# Side-chain swaps in a nanobody against a bacterial cupin domain protein

The starting design was a 126-residue nanobody modelled against a bacterial (S)-ureidoglycine aminohydrolase cupin domain-containing protein. All structures described here, and all gains, losses and neutral effects, were computed rather than measured. Residues are numbered sequentially along each chain, not by an antibody scheme.

Target sequence: MNVKIPSVAGAANIDLKPIGQRDGADQGDPQVSAHTISNDGSIHVGVWECTPGGWPIVDRGDTEVASIVSGKGVITDADGAEQALVPGSVVTLPKGWSGRWDITETLRKVYVIVA

Starting nanobody: EVQLVESGGGLVQAGDSLRLSCTASGRTSGIYRAAWFRQAPGKEREFVSVIRWRDRSTDYADSVRGRFSISADSAKNTVYLQMNSLKPEDTAVYYCAVDLINHGVRASEVNGYDHWGQGTQVTVSS

Predicted starting complex, target first:
Amino acid sequence: MNVKIPSVAGAANIDLKPIGQRDGADQGDPQVSAHTISNDGSIHVGVWECTPGGWPIVDRGDTEVASIVSGKGVITDADGAEQALVPGSVVTLPKGWSGRWDITETLRKVYVIVA
Amino acid sequence: EVQLVESGGGLVQAGDSLRLSCTASGRTSGIYRAAWFRQAPGKEREFVSVIRWRDRSTDYADSVRGRFSISADSAKNTVYLQMNSLKPEDTAVYYCAVDLINHGVRASEVNGYDHWGQGTQVTVSS
């Protein structure tokens, strides 16, 4: 029995399903679109896009690794340390992390979440 | 591959209580949150309540807050909606929905849920 390989070609250009308003936003009115590449219960891989806005994260429940495909934003730690999000950025948001996202240009990422 | 089955609906009188159940089967590992929605005749499907699986945090539509209570039994993959002080306005088909993927969207976003039950009718007479 051969293991199947979920994939998507050209993540920057695929159509994403509009999902809705980003919960907890305290800046702007950010809107989310997404496409799931795979989800086996332990590892979730997808493409996500969000329009400008900002929101806090409190005690992140999982670990996420994300590669930014397009757009612009900033991740800010609870201590105030900032990381720019630009095409080519790769960030790891570990379980337990608190901070915030601020998106200034519609941002698309490819992400992996480990439960 | 996730199947949801609601039960517990029925005909009751105003002021009565009713408890709905929603049991998930199939590939149920990794549930992020479960929600109840309802749809009255001639109206859009509307959010009632949500529970997040990991931390058991809950939220409610204003029209039911204080009267309805959502809970979950993760060992049974079952979500409950306890509905107290029912009013004729609560008459609707109640749907269970689950979201396996945290996209960060509000719990009231119908498009955020890929798995839905068939619904159970609740009718509240005056």

The nanobody sat mainly on its CDR3 loop. Its Gly104 to Arg106 ran along target Ile19 to Asp23, where a strand gives way to a loop, while its Ile101 and His103 lay on strands bearing target Ala34, Thr36, His44 and Trp48. Binder Asp114 formed a salt bridge with target Lys17. Each step was compared with the parent sequence, the best design up to that point.

## Step 1: isoleucine in place of Arg106

Arg106 in CDR3 lay against target Gln21 and Asp23, hydrogen-bonding to Gln21 through both backbone and side chain. The isoleucine variant was predicted to be a better binder and became the parent sequence. Only the side-chain hydrogen bond was lost, suggesting that a compact, branched residue could supply the packing with less flexibility to surrender.

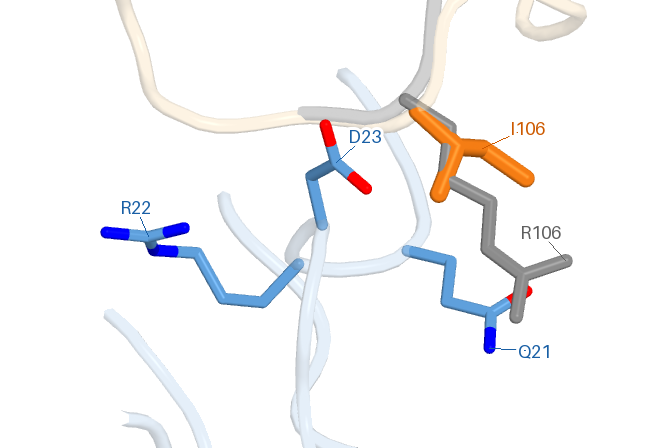
Isoleucine (orange) in place of Arg106 (gray), with target Gln21, Arg22 and Asp23 (blue). Throughout, dashed lines are the polar contacts of just the one model drawn; the text counts only contacts that most of the models share.

## Step 2: lysine in place of Arg27, asparagine in place of Asp114

Arg27 in CDR1 hydrogen-bonded to the backbone of target Asn39, while Asp114 in CDR3 now only grazed target Lys17. With both swaps present, the modelled hold on the target loosened, and the parent sequence was kept. Neither new residue made a stable contact, and this step alone could not apportion the loss.

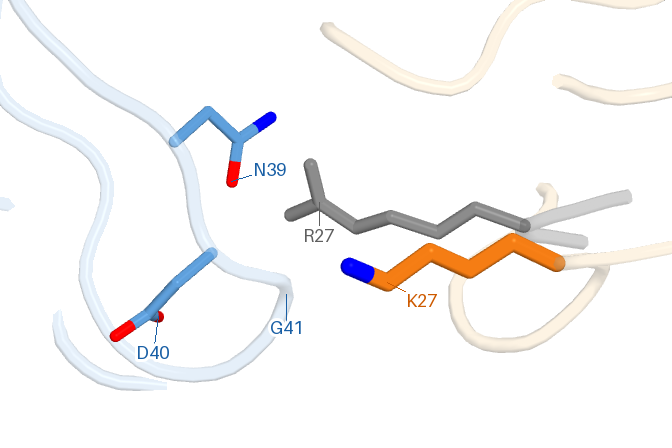
Lysine in place of Arg27, with target Asn39, Asp40 and Gly41.

## Step 3: lysine in place of Arg27

This swap again removed the arginine that bonded to target Asn39, but left Asp114 intact. The complex was expected to be about as stable as before, and the parent sequence stood. Lysine merely brushed Asn39, so the hydrogen bond seemed dispensable, pointing to Asn114 as the likelier liability in step 2.

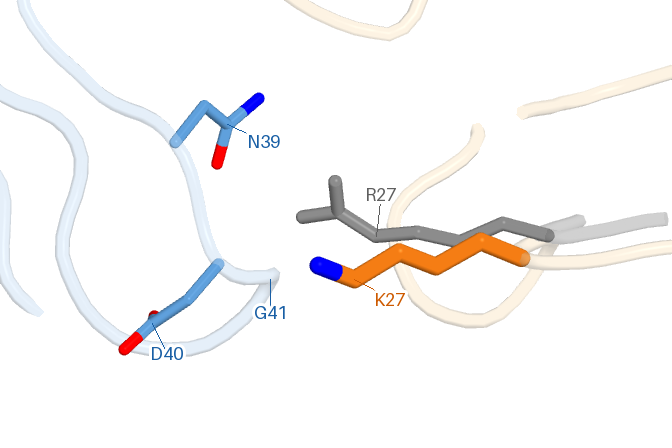
Lysine in place of Arg27 as a single swap, with target Asn39, Asp40 and Gly41.

## Step 4: tyrosine in place of Arg27, leucine in place of Arg54

Arg27 reached target Asn39, and Arg54 in CDR2 rested on target Gly61. The variant was predicted to be a much worse binder and was dropped. Neither replacement engaged the target consistently, and binder Ile101 and His103 lost their packing against target Thr36 and Ala34. The pair may have unsettled the seating of CDR3.

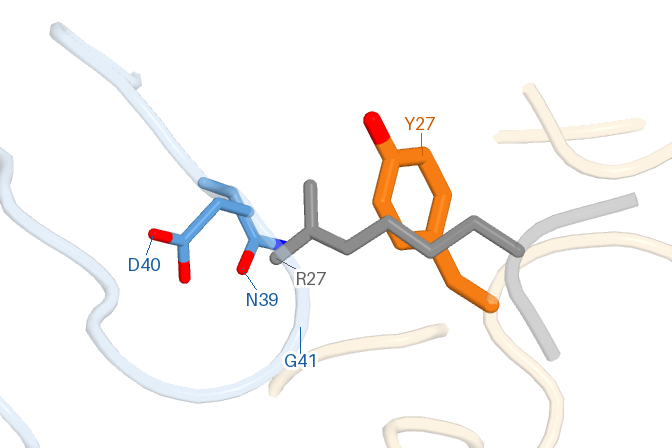
Tyrosine in place of Arg27 near target Asn39, Asp40 and Gly41, with the old binder laid onto the new pose.

## Step 5: threonine in place of Ser29

Ser29 in CDR1 had no lasting contact with the target. With threonine present, the computed grip held about level, and the swap was not retained. Threonine reached target Gly41, but this small loop contact apparently added little.

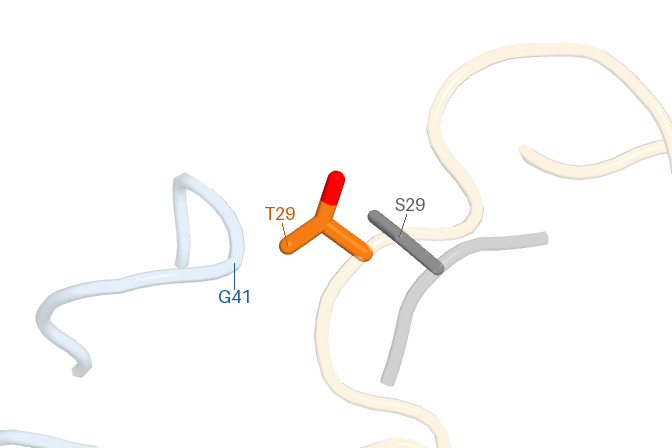
Threonine in place of Ser29, with target Gly41.

## Step 6: glutamate in place of His103

His103 in CDR3 lay against target Ala34, and its backbone hydrogen-bonded to target Trp48. On acquiring glutamate, the binder was expected to form a far less stable complex, so histidine stayed. Glutamate touched target Ile19 instead of either partner, and binder residues 101, 105 and 109 also lost contacts. A carboxylate was probably costly to bury on this largely nonpolar patch.

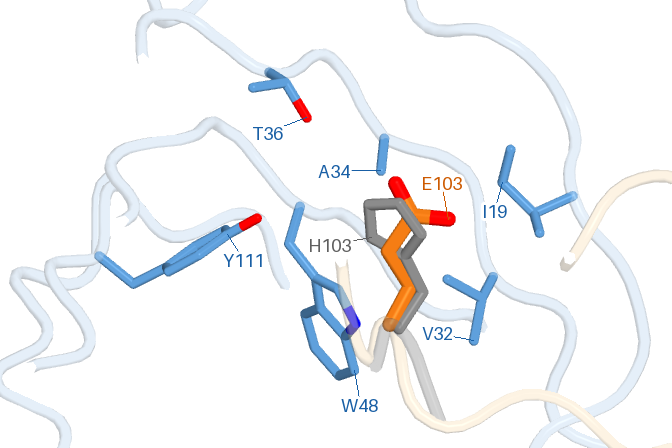
Glutamate in place of His103, with target Ile19, Val32, Ala34, Thr36, Trp48 and Tyr111.

## Step 7: phenylalanine in place of Asn111

Asn111 in CDR3 contacted target Lys17 and Ile19, with a backbone hydrogen bond to Lys17. The variant was predicted to bind far more weakly and was discarded. It could not be placed reliably on the target, perhaps because the ring was too large for this position.

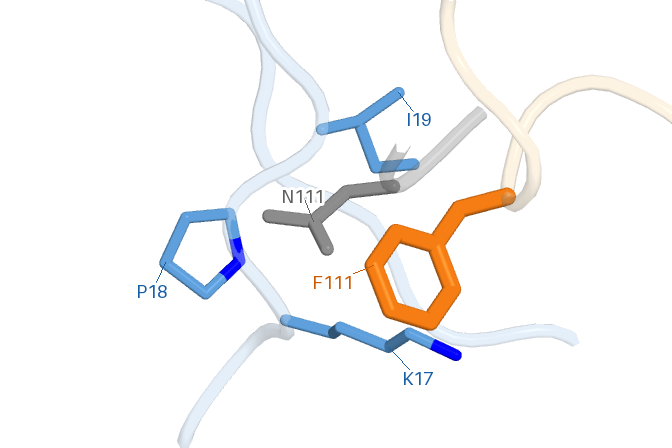
Phenylalanine in place of Asn111, with target Lys17, Pro18 and Ile19.

## Step 8: isoleucine in place of Arg54, leucine in place of Asp114

Arg54 rested on target Gly61, and Asp114 skimmed target Lys17. With both swaps, the modelled hold loosened greatly, and neither was kept. Ile54 made no consistent contact, and Leu114 only brushed target Lys17 and Thr36. Binder His103 gained target Ile19, but residues 27, 105 and 109 lost contacts. Either loss of a charged side chain could have been responsible.

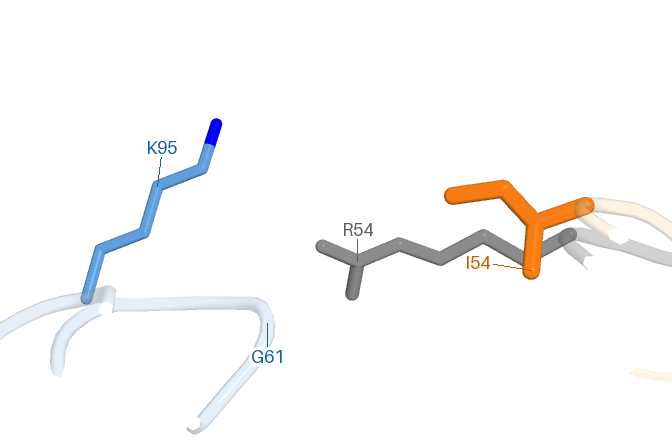
Isoleucine in place of Arg54, with target Gly61 and Lys95.

## Step 9: lysine in place of Asp114

This swap reversed the charge of a residue in marginal contact with target Lys17. The complex was computed to be much less stable, and aspartate remained. No dependable pose emerged. Repulsion from Lys17 was plausible, and the earlier uncharged replacements were also consistent with a need for the acid, whether for attraction or for the shape of CDR3.

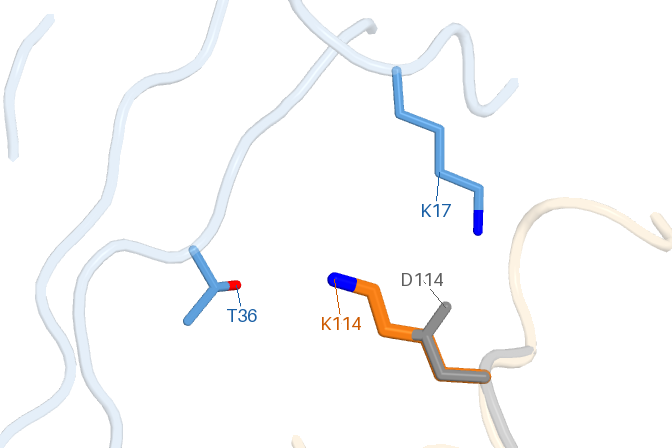
Lysine in place of Asp114 near target Lys17 and Thr36, with the variant laid onto the earlier design's pose.

## Step 10: arginine in place of Glu109

Glu109 in CDR3 packed against target Gly20 and hydrogen-bonded to the backbone of target Gln21. The arginine variant was predicted to be a worse binder and was set aside. It kept the packing but not the bond. Binder Ile101 traded target Thr36 for Asn39, and His103 gained target Ile19. A long, positive side chain may have suited this strand poorly.

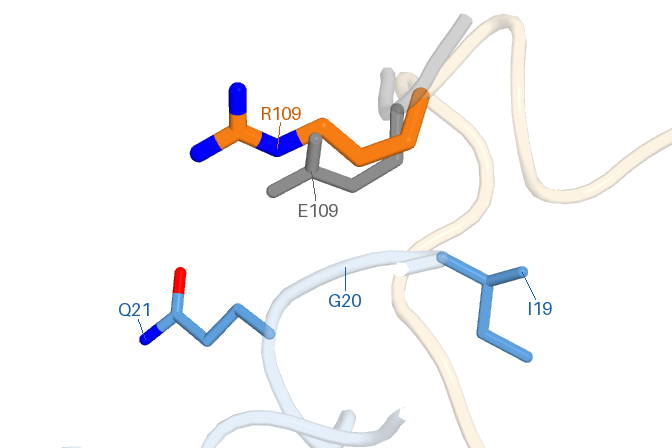
Arginine in place of Glu109, with target Ile19, Gly20 and Gln21.

## Step 11: leucine in place of Ile106, arginine in place of Asp114

Ile106 lay on target Gln21 and Asp23, sharing a backbone hydrogen bond with Gln21, while Asp114 grazed target Lys17. With this pair present, the predicted hold weakened sharply, and the parent sequence stood. The pose was uncertain. Given step 9, a positive charge at 114 could have been enough, leaving leucine's own effect unresolved.

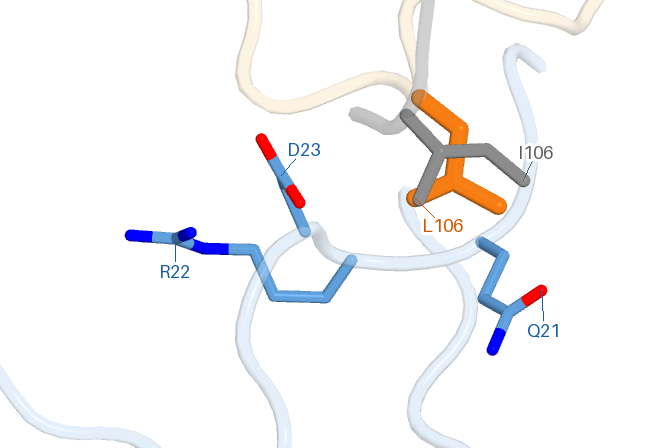
Leucine in place of Ile106 near target Gln21, Arg22 and Asp23, with the variant laid onto the earlier design's pose.

## Step 12: leucine in place of Arg27, proline in place of Val105

Arg27 bonded to target Asn39, and Val105 in CDR3 nestled among target Ile19, Gly20, Gln21 and Val32. The complex was expected to be less stable, and both swaps were dropped. Leu27 made no lasting contact, and Pro105 retained only Ile19 and Gly20. The binder shifted, gaining contacts through its Thr28, Ser29 and Tyr32 while losing others at 101, 103 and 104. Proline may have distorted CDR3, although it was not tested alone.

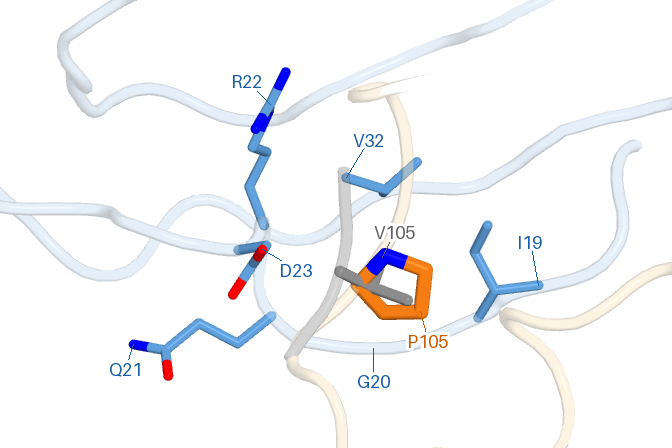
Proline in place of Val105, with target Ile19 to Asp23 and Val32.

## Step 13: leucine in place of His103

His103 contacted target Ala34 and, through its backbone, target Trp48. The leucine variant was predicted to be a better binder and became the parent sequence. It kept both contacts and added packing against target Ile19. Together with the glutamate result, this suggested a site that preferred a nonpolar side chain.

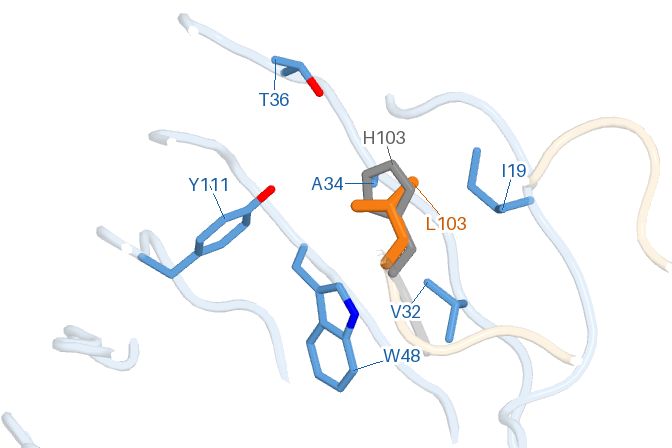
Leucine in place of His103, with target Ile19, Val32, Ala34, Thr36, Trp48 and Tyr111.

## Step 14: asparagine in place of Ile101, alanine in place of Glu109

Ile101 in CDR3 packed against target Thr36 and His44, with a backbone hydrogen bond to His44. Glu109 contacted target Gly20 and Gln21. With both swaps present, the modelled hold tightened, and this became the parent sequence. Asn101 kept the His44 contacts and hydrogen-bonded to target Thr36 and Asn39, whereas Ala109 only skimmed target Ile19 and Gly20. The amide plausibly suited its polar neighbours, but neither swap could be credited separately.

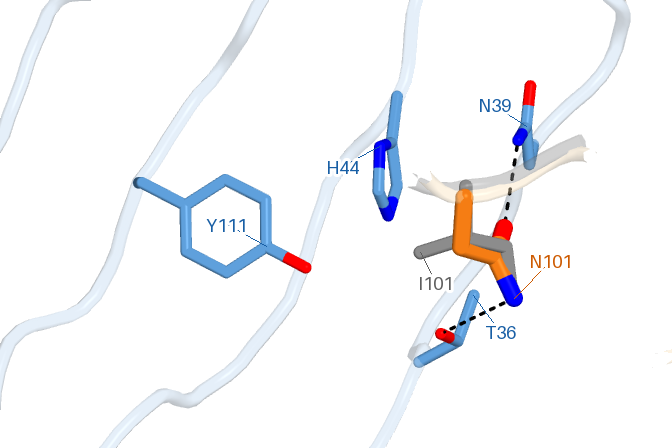
Asparagine in place of Ile101, with target Thr36, Asn39, His44 and Tyr111.

## Step 15: tyrosine in place of Asn101

Asn101 hydrogen-bonded to target Thr36, Asn39 and His44. On acquiring tyrosine, the binder was expected to form a less stable complex, so asparagine stayed. Tyrosine packed against all three but kept only the backbone bond to His44, suggesting that bulk did not compensate for the amide's hydrogen bonds.

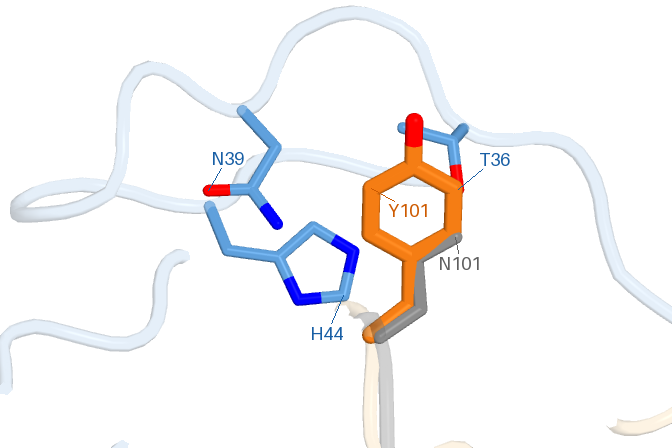
Tyrosine in place of Asn101, with target Thr36, Asn39 and His44.

## Step 16: glutamine in place of Val105

Val105 sat among target Ile19, Gly20, Gln21 and Val32. The glutamine variant was predicted to be a far worse binder and was not kept. No trustworthy pose was found. As with proline, the result was consistent with a snug site matched to valine's shape, and a longer, polar side chain probably fitted badly.

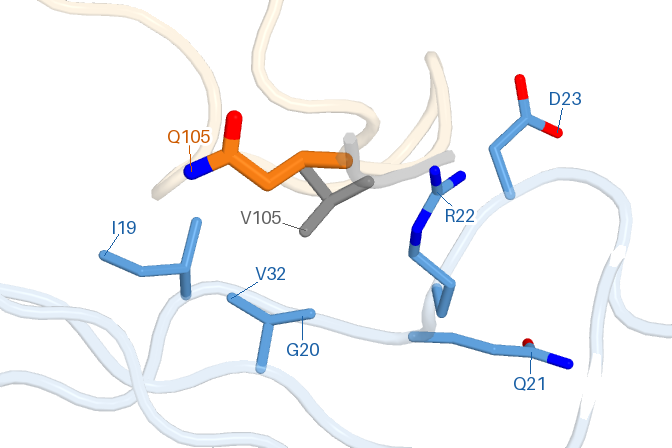
Glutamine in place of Val105 near target Ile19 to Asp23 and Val32, with the variant laid onto the earlier design's pose.

## Step 17: asparagine in place of Leu100

Leu100 in CDR3 hydrogen-bonded to target Asn39 through its backbone. With asparagine present, the computed hold was essentially unchanged, and leucine was retained. The bond persisted, probably because it did not depend on the side chain.

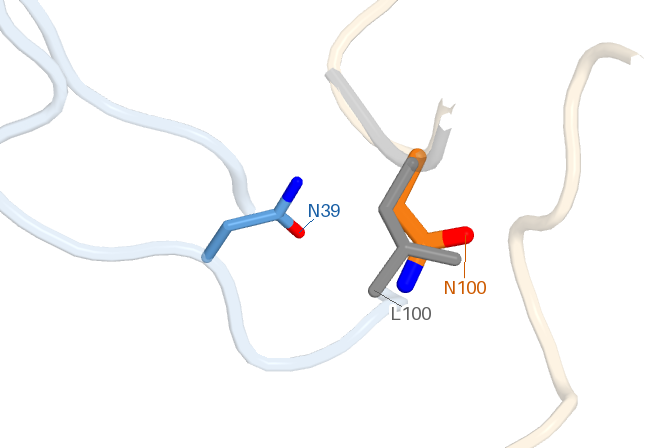
Asparagine in place of Leu100, with target Asn39.

## Step 18: lysine in place of Ala109

Ala109 lightly touched target Ile19 and Gly20. With lysine, the complex was expected to be far less stable, and alanine stayed. The contacts were just as faint and did not explain the loss, although the earlier arginine result also argued against positive charge here.

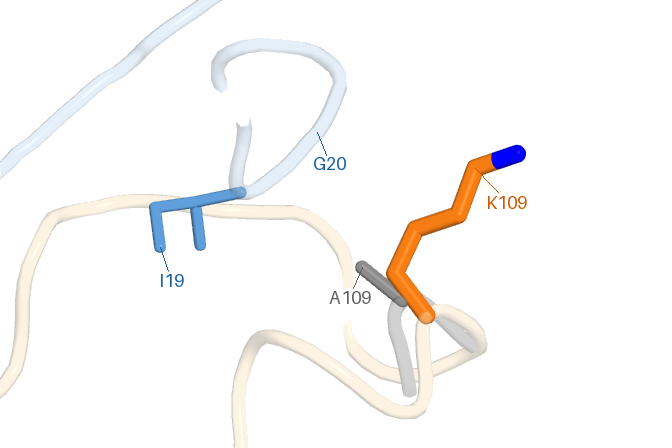
Lysine in place of Ala109, with target Ile19 and Gly20.

## The resulting design and the target's preferences

The best design came from step 14 and carried Asn101, Leu103, Ile106 and Ala109. It was predicted to bind far better than the starting nanobody, with a confidently modelled interface.

Final nanobody: EVQLVESGGGLVQAGDSLRLSCTASGRTSGIYRAAWFRQAPGKEREFVSVIRWRDRSTDYADSVRGRFSISADSAKNTVYLQMNSLKPEDTAVYYCAVDLNNLGVIASAVNGYDHWGQGTQVTVSS

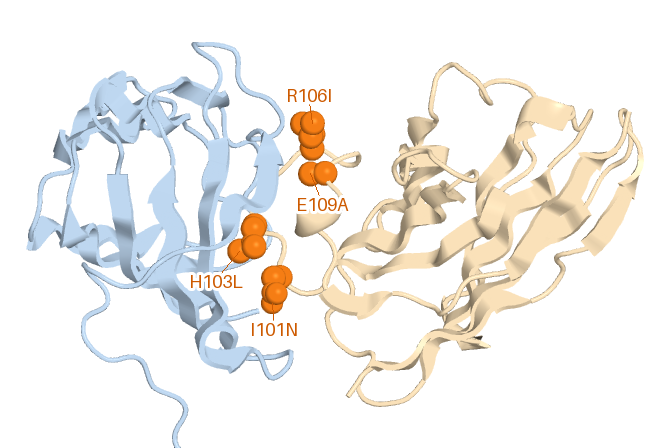
The whole final complex, with the target pale blue, the binder pale orange and side chains that differ from the start as orange spheres.

The predictions favored an interface carried by CDR3, with the backbone of binder residues 104 and 106 hydrogen-bonded along target Gln21 to Asp23. They favored modestly sized nonpolar side chains beside these bonds: Leu103 on target Ile19 and Ala34, Val105 between target Ile19 and Val32, and Ile106 on target Gln21 and Asp23. The polar patch of target Thr36, Asn39 and His44 suited a small amide at binder position 101, and binder Asn111 fitted along target Lys17 to Ile19. Binder Asp114 appeared worth keeping despite its faint contact, while the single swaps tried at 27, 29 and 100 mattered little.

In the binder, the predictions disfavored glutamate at 103, glutamine at 105, aromatic rings at 101 or 111, and positive charge at 109 or 114. Proline at 105 and nonpolar replacements of Arg54 also fared poorly, though only tested alongside other swaps.